# Binding the edge of a phosphoesterase β-sheet

An exposed β-strand poses an awkward chemical problem. Its backbone amides and carbonyls can already hydrogen-bond with water, so a binder must replace that water with well-aligned partners while fitting the greasy and charged side chains nearby. Here the strand belongs to a phosphoesterase from Coriobacteriales, and its partner is a 64-residue minibinder. Every structure, and every verdict on whether a mutation helps, harms or preserves binding, is computed rather than measured.

The target, possibly a single domain of the protein: MQIQEGHAKRIDIVSDTHGHLSAELLEQIAGADLIVHAGDLTSEMDYEHLCCIAPVRAVLGNNDYYRDYGPDVARLCEFDYEGLRFAVAHYQEDLPVTGVDVAVCGHTHRSKIERSCGRLLINPGSATLPRGTRTPSIARLYVGDGAVMSAEIIPLK

The starting binder: NRNRFVLFPLDVDGEITQLAVNESLIESIRPDPDDPEHYIVHYKDGTEERVYRTGDVLDYIRRQ

Backbone model:
């Protein structure tokens, strides 16, 4: 399936990078319209690097407590984008369960996409430190006209 | 409802990943004639994907 250019926005969802933005990750997220980072960046330099690629919405993970990413990075990030309501938190239990179209979390290093309480719930997995023998991953979302068109877990090689 | 999805597990180079697709993008889902554990998703853009037989796939077919 290929999303038609010009009508859809691409959101690349990343988490648990733990101080390392690999060459493959950077190659995959090039050209995103928005980057979401669900926490455990553990590097102010990496945060600024992501901001050079695209607009960023990020949250603090459990290993970010002593980091400073500026006033806009907190434990919960809620925003509207392309007619949809988003919420991002590092821990799944911190996400609102109502009034949200897309909910994003990290922490477990285990990717998933599920329907939950009328929202699409996404964990991209870890882009650097997958749990067990799983390959690193991101998630990619296409949105437009107030609708989510698709969401996918993309393994990094 | 503009946000109704079918969730597919996919095999990408030996890794099982997940894909959620808005039903509005799907033309049809038909059984793979060569393998009863798979279905062929035909998208409105003319492309297709081979997906595992799951509860979500079967629920979509029953609604058609």
């Amino acid at each position: 399936m290929q999303i038609q250019e010009g009508h859809a926005k691409r959101i690349d969802i990343v988490s648990d990078t733990h101080g390392h933005l690999s060459a493959e990750l950077l190659e995959q997220i090039a050209g995103a319209d928005l980057i979401v980072h669900a926490g455990d960046l553990t590097s102010e330099m990496d945060y600024e690097h992501l901001c050079c690629i695209a607009p960023v919405r990020a949250v603090l993970g459990n290993n970010d407590y002593y980091r400073d990413y500026g006033p806009d990075v907190a434990r919960l990030c809620e925003f509207d984008y392309e007619g949809l309501r988003f919420a991002v938190a590092h821990y799944q239990e911190d996400l609102p369960v109502t009034g949200v179209d897309v909910a994003v979390c990290g922490h477990t290093h285990r990717s998933k996409i599920e329907r939950s309480c009328g929202r699409l719930l996404i964990n991209p997995g870890s882009a650097t430190l997958p749990r067990g023998t799983r390959t690193p991953s991101i998630a990619r979302l296409y949105v437009g006209d107030g609708a989510v068109m698709s969401a996918e877990i993309i393994p990094l090689k | 409802n503009r946000n109704r999805f079918v969730l597919f597990p996919l095999d990408v180079d030996g890794e099982i990943t997940q894909l959620a697709v808005n039903e509005s993008l799907i033309e049809s889902i038909r059984p793979d004639p060569d393998d009863p554990e798979h279905y062929i998703v035909h998208y409105k853009d003319g492309t297709e994907e081979r997906v595992y037989r799951t509860g979500d796939v079967l629920d979509y077919i029953r609604r058609q």

In the starting model, binder strand 2 pairs with the target through backbone hydrogen bonds, joining binder Q18, A20 and N22 to target I153, A151 and M149, respectively. Binder strand 1 lies against target R115, L120 and V148, while several other binder residues gather around target M1. Each round mutates the reference, meaning the best binder so far.

## Strand 2 and its neighbours

Round 1 tries Q18L+A20S. Both positions pair with the target backbone, and Q18 also rests against target K112 and I113, hydrogen-bonding to the backbone of I113. Predicted binding with Q18L+A20S worsens sharply, and the starting design remains the reference. The variant cannot be placed reliably on the target. Leucine's inability to form glutamine's side-chain bond may matter, as may serine's added polarity.

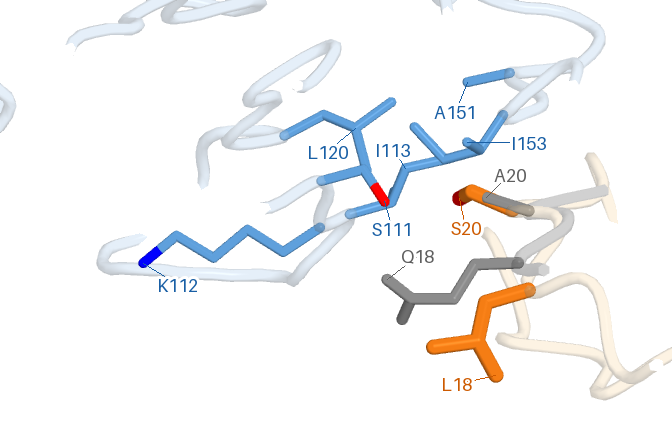
Q18L+A20S laid onto the reference pose near target K112, I113 and A151, with old side chains gray, new ones orange and target residues blue. The close-ups each come from a single predicted structure, whose polar contacts are dashed; the discussion ignores those that don't recur across predictions.

Round 2 tries E15V+Q18M. Binder E15 only grazes target T133, R134 and T135, while Q18 meets K112 and I113. My read of the prediction is a gain in affinity, and this becomes the reference. V15 now rests on target P155, while M18 keeps contact with I113 but loses the hydrogen bond to it. A nonpolar contact with the proline ring plausibly outweighs that loss.

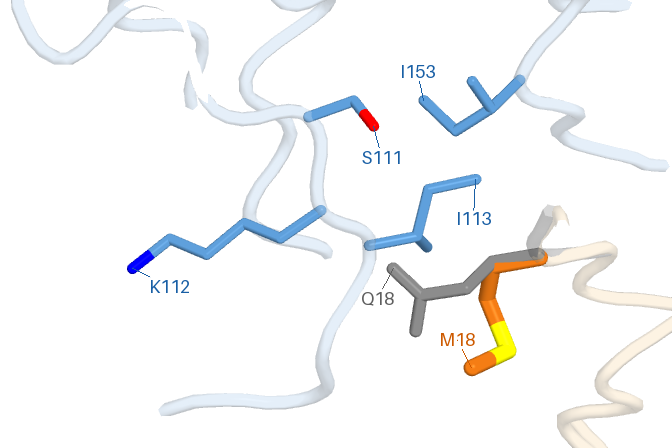
Q18M beside target S111, K112, I113 and I153.

Round 3 tries P9I+M18Q. Binder P9, in strand 1, has no lasting target contact, and M18 leans on target I113. With these mutations, modelled affinity rises, and both are carried forward. Q18 hydrogen-bonds to the backbone of target S111 and I113. Binder T17 exchanges its packing for a bond to the I153 backbone, and binder V12 leaves P155. I9 stays clear of the target, so the gain may reflect a more regular strand, the restored glutamine, or both.

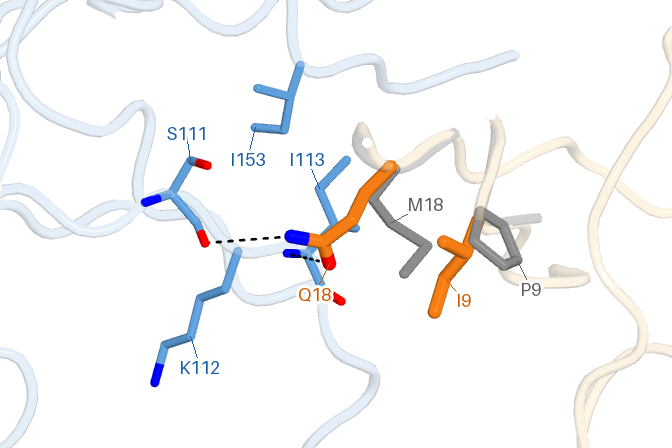
P9I+M18Q, with target S111, K112, I113 and I153.

Round 4 tries A20F+N22M. Binder A20 pairs with target A151, while N22 pairs with M149 and also hydrogen-bonds to the V148 backbone. Binding is predicted to worsen greatly, so the reference stands. No dependable bound arrangement emerges. A phenyl ring might crowd the paired strands, and methionine cannot supply asparagine's amide hydrogen bond.

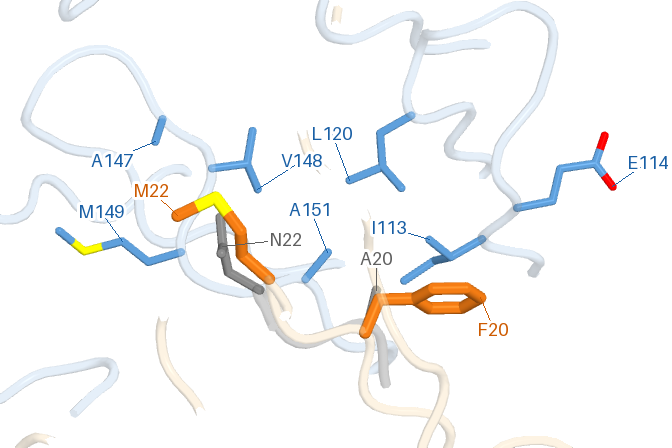
A20F+N22M near target L120, V148, M149 and A151.

Round 5 tries L10I+T17S. Binder L10 makes no consistent target contact, and T17 bonds to the backbone of target I153. I read the computed result as a gain in affinity, and the pair joins the reference. S17 retains the bond and touches target P155, binder V12 returns to P155, and I10 just brushes E152. Dropping threonine's methyl while keeping its hydroxyl may let this end settle, though I10 could contribute.

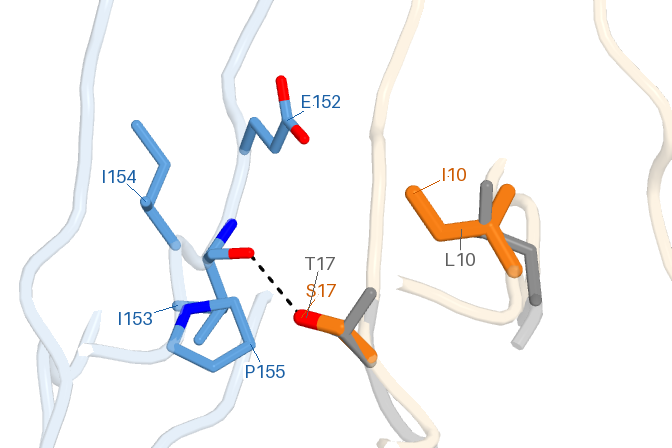
L10I+T17S beside target E152, I153, I154 and P155.

Round 6 tries Q18V+L25A. Binder Q18 engages target K112 and I113, and L25 covers target M1 and M149 from a loop. Through this change, predicted affinity falls, and neither mutation is kept. V18 preserves strand pairing but loses the K112 contact and the I113 hydrogen bond. A25 scarcely reaches either methionine, and binder S17 slips off P155. Both shorter side chains probably give up something useful.

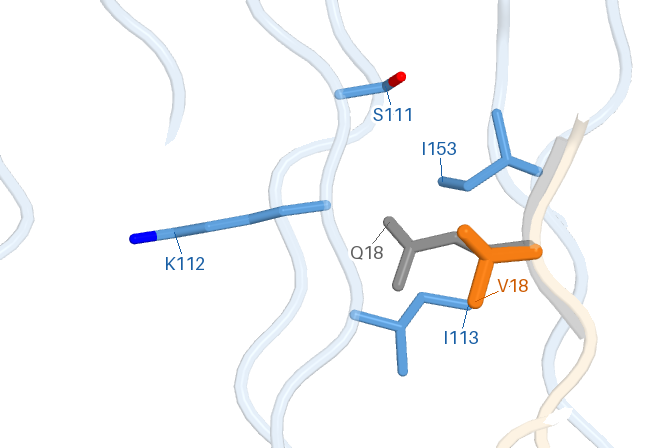
Q18V beside target K112, I113 and I153.

## The flanks around target V148, R115 and P155

Round 7 tries N3W+L19K. Binder N3 hydrogen-bonds from a loop to the backbone of target V148, and L19 lies against target E152. Modelled binding holds, leaving the reference unchanged. W3 trades the bond for contact with target D101, perhaps an even exchange. K19 lies against E152 without forming a salt bridge, so its long hydrocarbon stem may simply stand in for leucine.

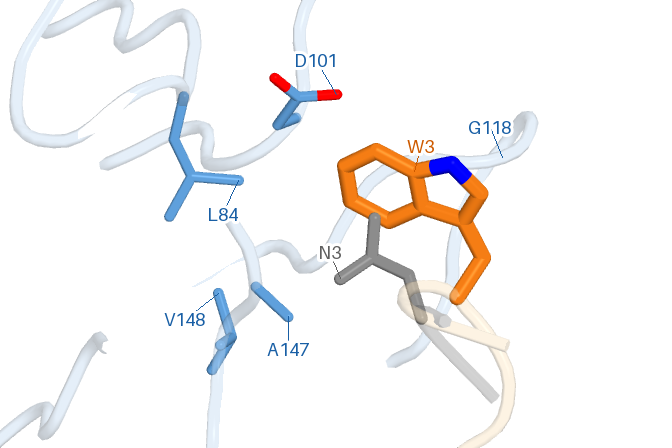
N3W near target L84, D101 and V148.

Round 8 tries I9P+S17T, restoring two starting residues. Binder I9 has no steady partner on the target, while S17 bonds to target I153 and touches P155. My read is a large predicted loss in affinity, so I9 and S17 stay. T17 keeps both interactions and P9 makes none, so the contacts do not explain the drop. Proline, which lacks a backbone NH, may disturb the binder's own sheet.

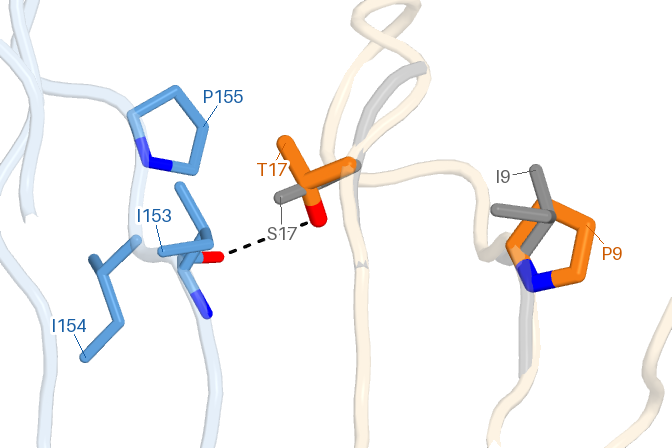
I9P+S17T, with target I153, I154 and P155.

Round 9 tries F5M+D45I. Binder F5 sits against target L120 and V148 and bonds through its backbone to R115, while D45 bonds to the backbone of target Q2. With this pair, computed affinity falls steeply, and the variant is dropped. Both hydrogen bonds vanish. M5 keeps the nonpolar contacts and adds S150, while I45 meets target Y142 and M149. Binder R50 and Y52 find new partners, but binder V21, L25 and Y43 all leave target M1, suggesting a costly rearrangement.

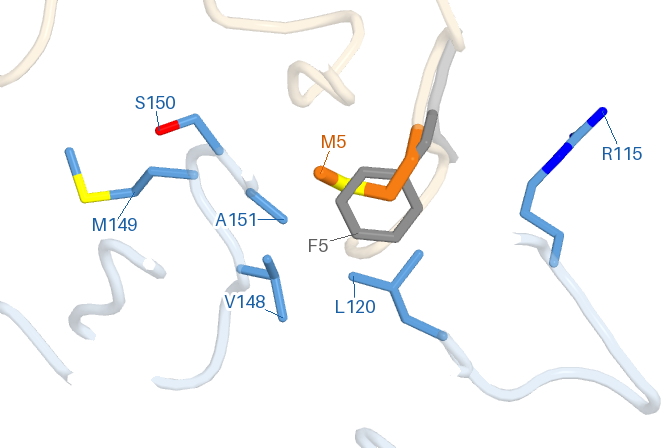
F5M among target R115, L120, V148 and S150.

Round 10 tries V15T+S17F. Both binder residues touch target P155, and S17 also bonds to the I153 backbone. Predicted binding worsens markedly, and the reference is retained. T15 still meets P155, and F17 contacts I154 and P155 but has no hydroxyl to bond with. Binder L7, V12 and Q18 lose their contacts with target R115, P155 and K112, respectively, as though the bulky ring displaces the binder, although T15 may share the blame.

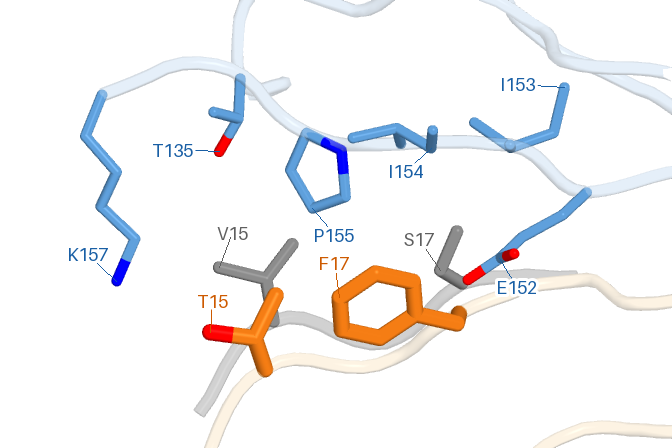
V15T+S17F near target I153, I154 and P155.

Round 11 tries R2E+L7I. Binder R2 only skims target A147, while L7 leans on target R115. My read of the model is no real difference in affinity, so neither is adopted. E2 has no persistent contact, and I7 spreads across target I113, E114 and R115. Position 2 seems peripheral, and either aliphatic residue apparently serves at position 7, even though isoleucine touches more.

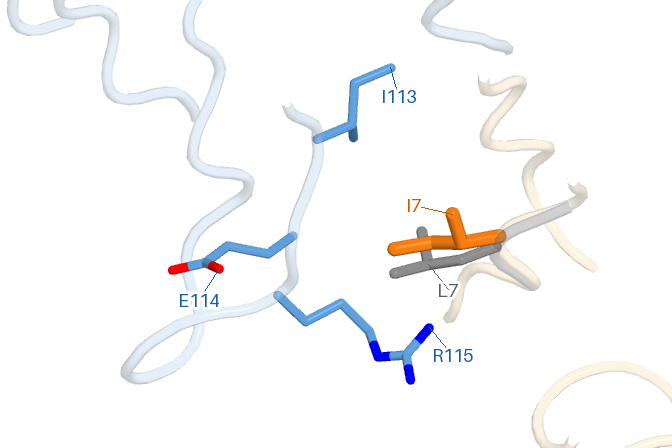
L7I beside target I113, E114 and R115.

Round 12 tries V15D+L19K. Binder V15 rests on target P155, and L19 on E152. Through these mutations the binder gains two charges, yet its expected affinity holds steady, and the reference stays. Both contacts survive, and D15 adds a hydrogen bond to target T135. That bond may offset the cost of drawing a carboxylate partly out of water.

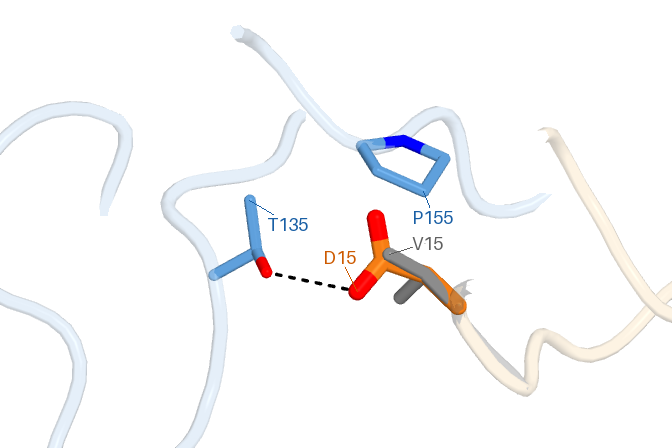
V15D beside target T135 and P155.

## The target's N-terminus, the paired strand and the rim

Round 13 tries L7A+E49F. Binder L7 contacts target R115, and E49, in strand 5, hardly reaches target M1. Binding is predicted to worsen, and the pair is discarded. F49 lies against M1 and S150, but binder V21 and L25 lose M1, A7 falls short of R115, and S17 leaves P155. Despite some gains elsewhere, the new ring may merely displace existing packing while alanine leaves a gap.

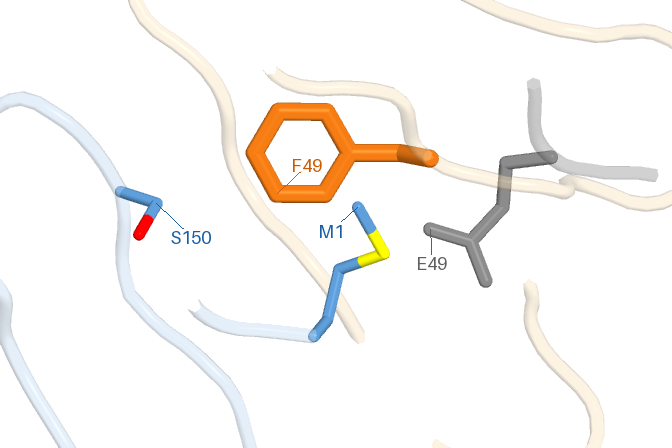
E49F beside target M1 and S150.

Round 14 tries Q18R+N22L. These binder amides hydrogen-bond to the backbone of target I113 and V148, respectively. I read this as a loss in predicted affinity, and the reference stands. R18 and L22 maintain strand pairing, but both side-chain bonds disappear, as do the bonds from binder N3 to V148 and F5 to R115. New contacts with R115 apparently do not compensate, suggesting that the amides reinforce the pairing.

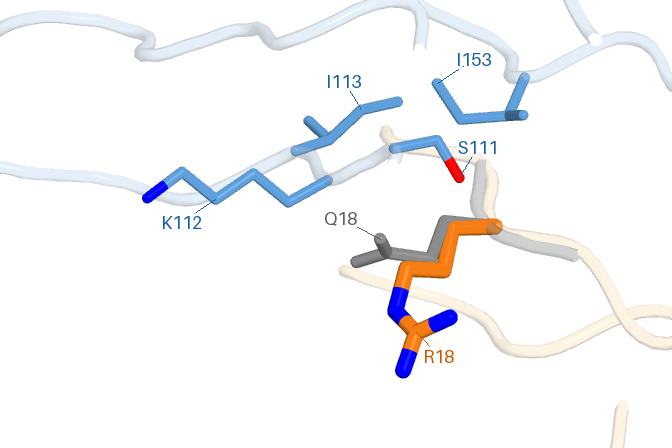
Q18R near target S111, K112, I113 and I153.

Round 15 tries N3W+L19N. Binder N3 bonds to target V148, and L19 lies along E152. With this change, modelled affinity falls a long way, and neither mutation is kept. W3 finds no stable contact, N19 still meets E152, and binder F5 and D45 lose target L120 and Q2, respectively. Because N3W is tolerated alongside L19K, suspicion falls on N19, which is short, polar and less suited to a β-strand than leucine or lysine.

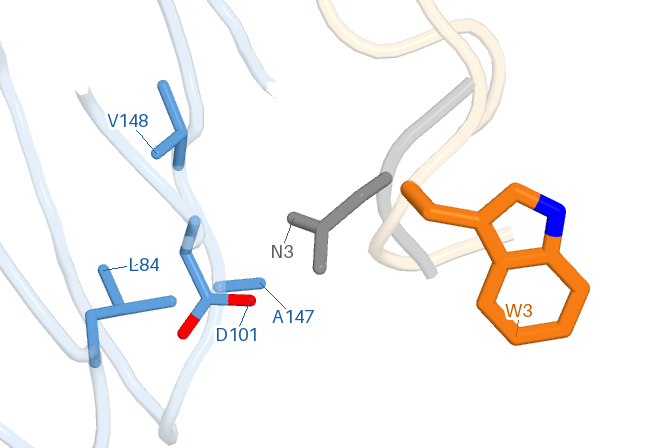
N3W with target L84, D101, A147 and V148.

Round 16 tries L19I+V21N. Binder L19 touches target E152, and V21 touches target M1. Computed binding worsens severely, so the reference remains. The model gives no trustworthy placement from which to read contacts. Isoleucine generally suits strands, making a polar asparagine beside M1 the likelier problem, but the mutations are not tested apart.

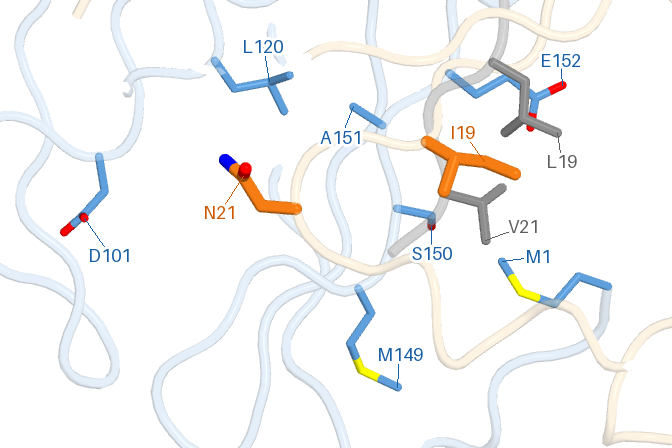
L19I+V21N laid onto the reference pose near target M1, M149 and E152.

Round 17 tries S28Y+R53S, in binder strand 3 and a loop, where neither residue regularly touches the target. My read is no real difference in predicted affinity, and the reference is unchanged. The replacements also stay clear, which probably explains the tolerance. Elsewhere, binder R2 gains a bond to the backbone of target G146, while S17 loses P155.

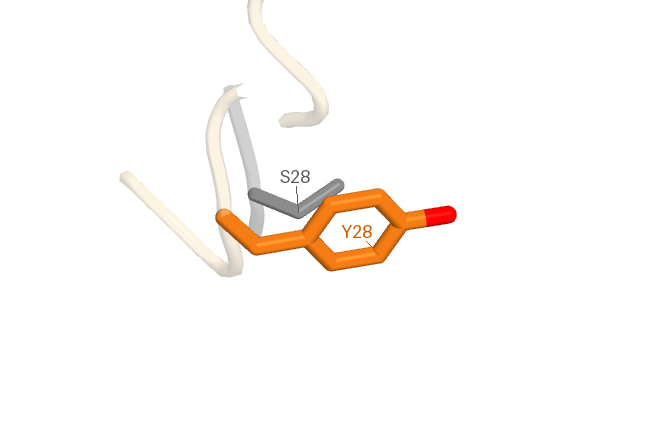
S28Y, with no target residue close enough to draw.

Round 18 tries F5M+E49P. Binder F5 engages target R115, L120 and V148, while E49 grazes M1. Modified this way, the binder holds steady in modelled affinity and does not replace the reference. M5 contacts V148 and S150, and P49 still only grazes M1. Methionine seems an adequate nonpolar substitute here, which points to D45I, or its combination with F5M, as the trouble in round 9.

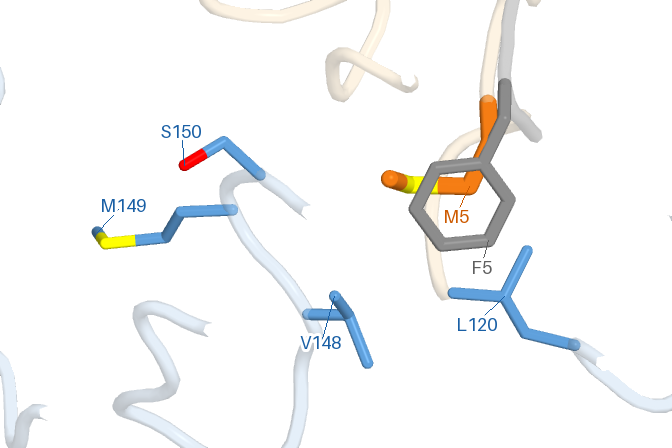
F5M near target L120, V148, M149 and S150.

## The whole interface

The best design is the reference from round 5, which carries P9I+L10I+E15V+T17S and is predicted to bind far better than the start, with a confidently modelled interface.

Its sequence: NRNRFVLFIIDVDGVISQLAVNESLIESIRPDPDDPEHYIVHYKDGTEERVYRTGDVLDYIRRQ

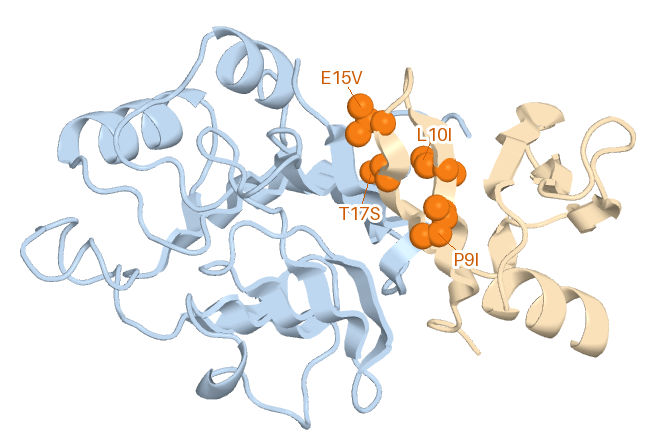
The final complex, with the target pale blue, the binder pale orange and side chains that differ from the start as orange spheres.

The predictions favor a binder whose positions 18, 20 and 22 pair with target I153, A151 and M149, reinforced by side chains that hydrogen-bond to the target backbone: serine at 17, glutamine at 18 and asparagine at 22. Around this core they favor phenylalanine or methionine at 5, leucine or isoleucine at 7, and leucine or lysine at 19. Binder V21, L25 and Y43 are best left around target M1, with D45 bonding to Q2. Valine or aspartate suits position 15 against target P155, and isoleucine appears preferable to proline at 9.

Because the mutations come in pairs, these preferences remain inferences. The predictions argue against bulky rings at 17 or 20, asparagine at 19 or 21, trimming 7 or 25 to alanine, and placing a greasy residue at 18, 22 or 45, where a polar side chain already satisfies the target's backbone.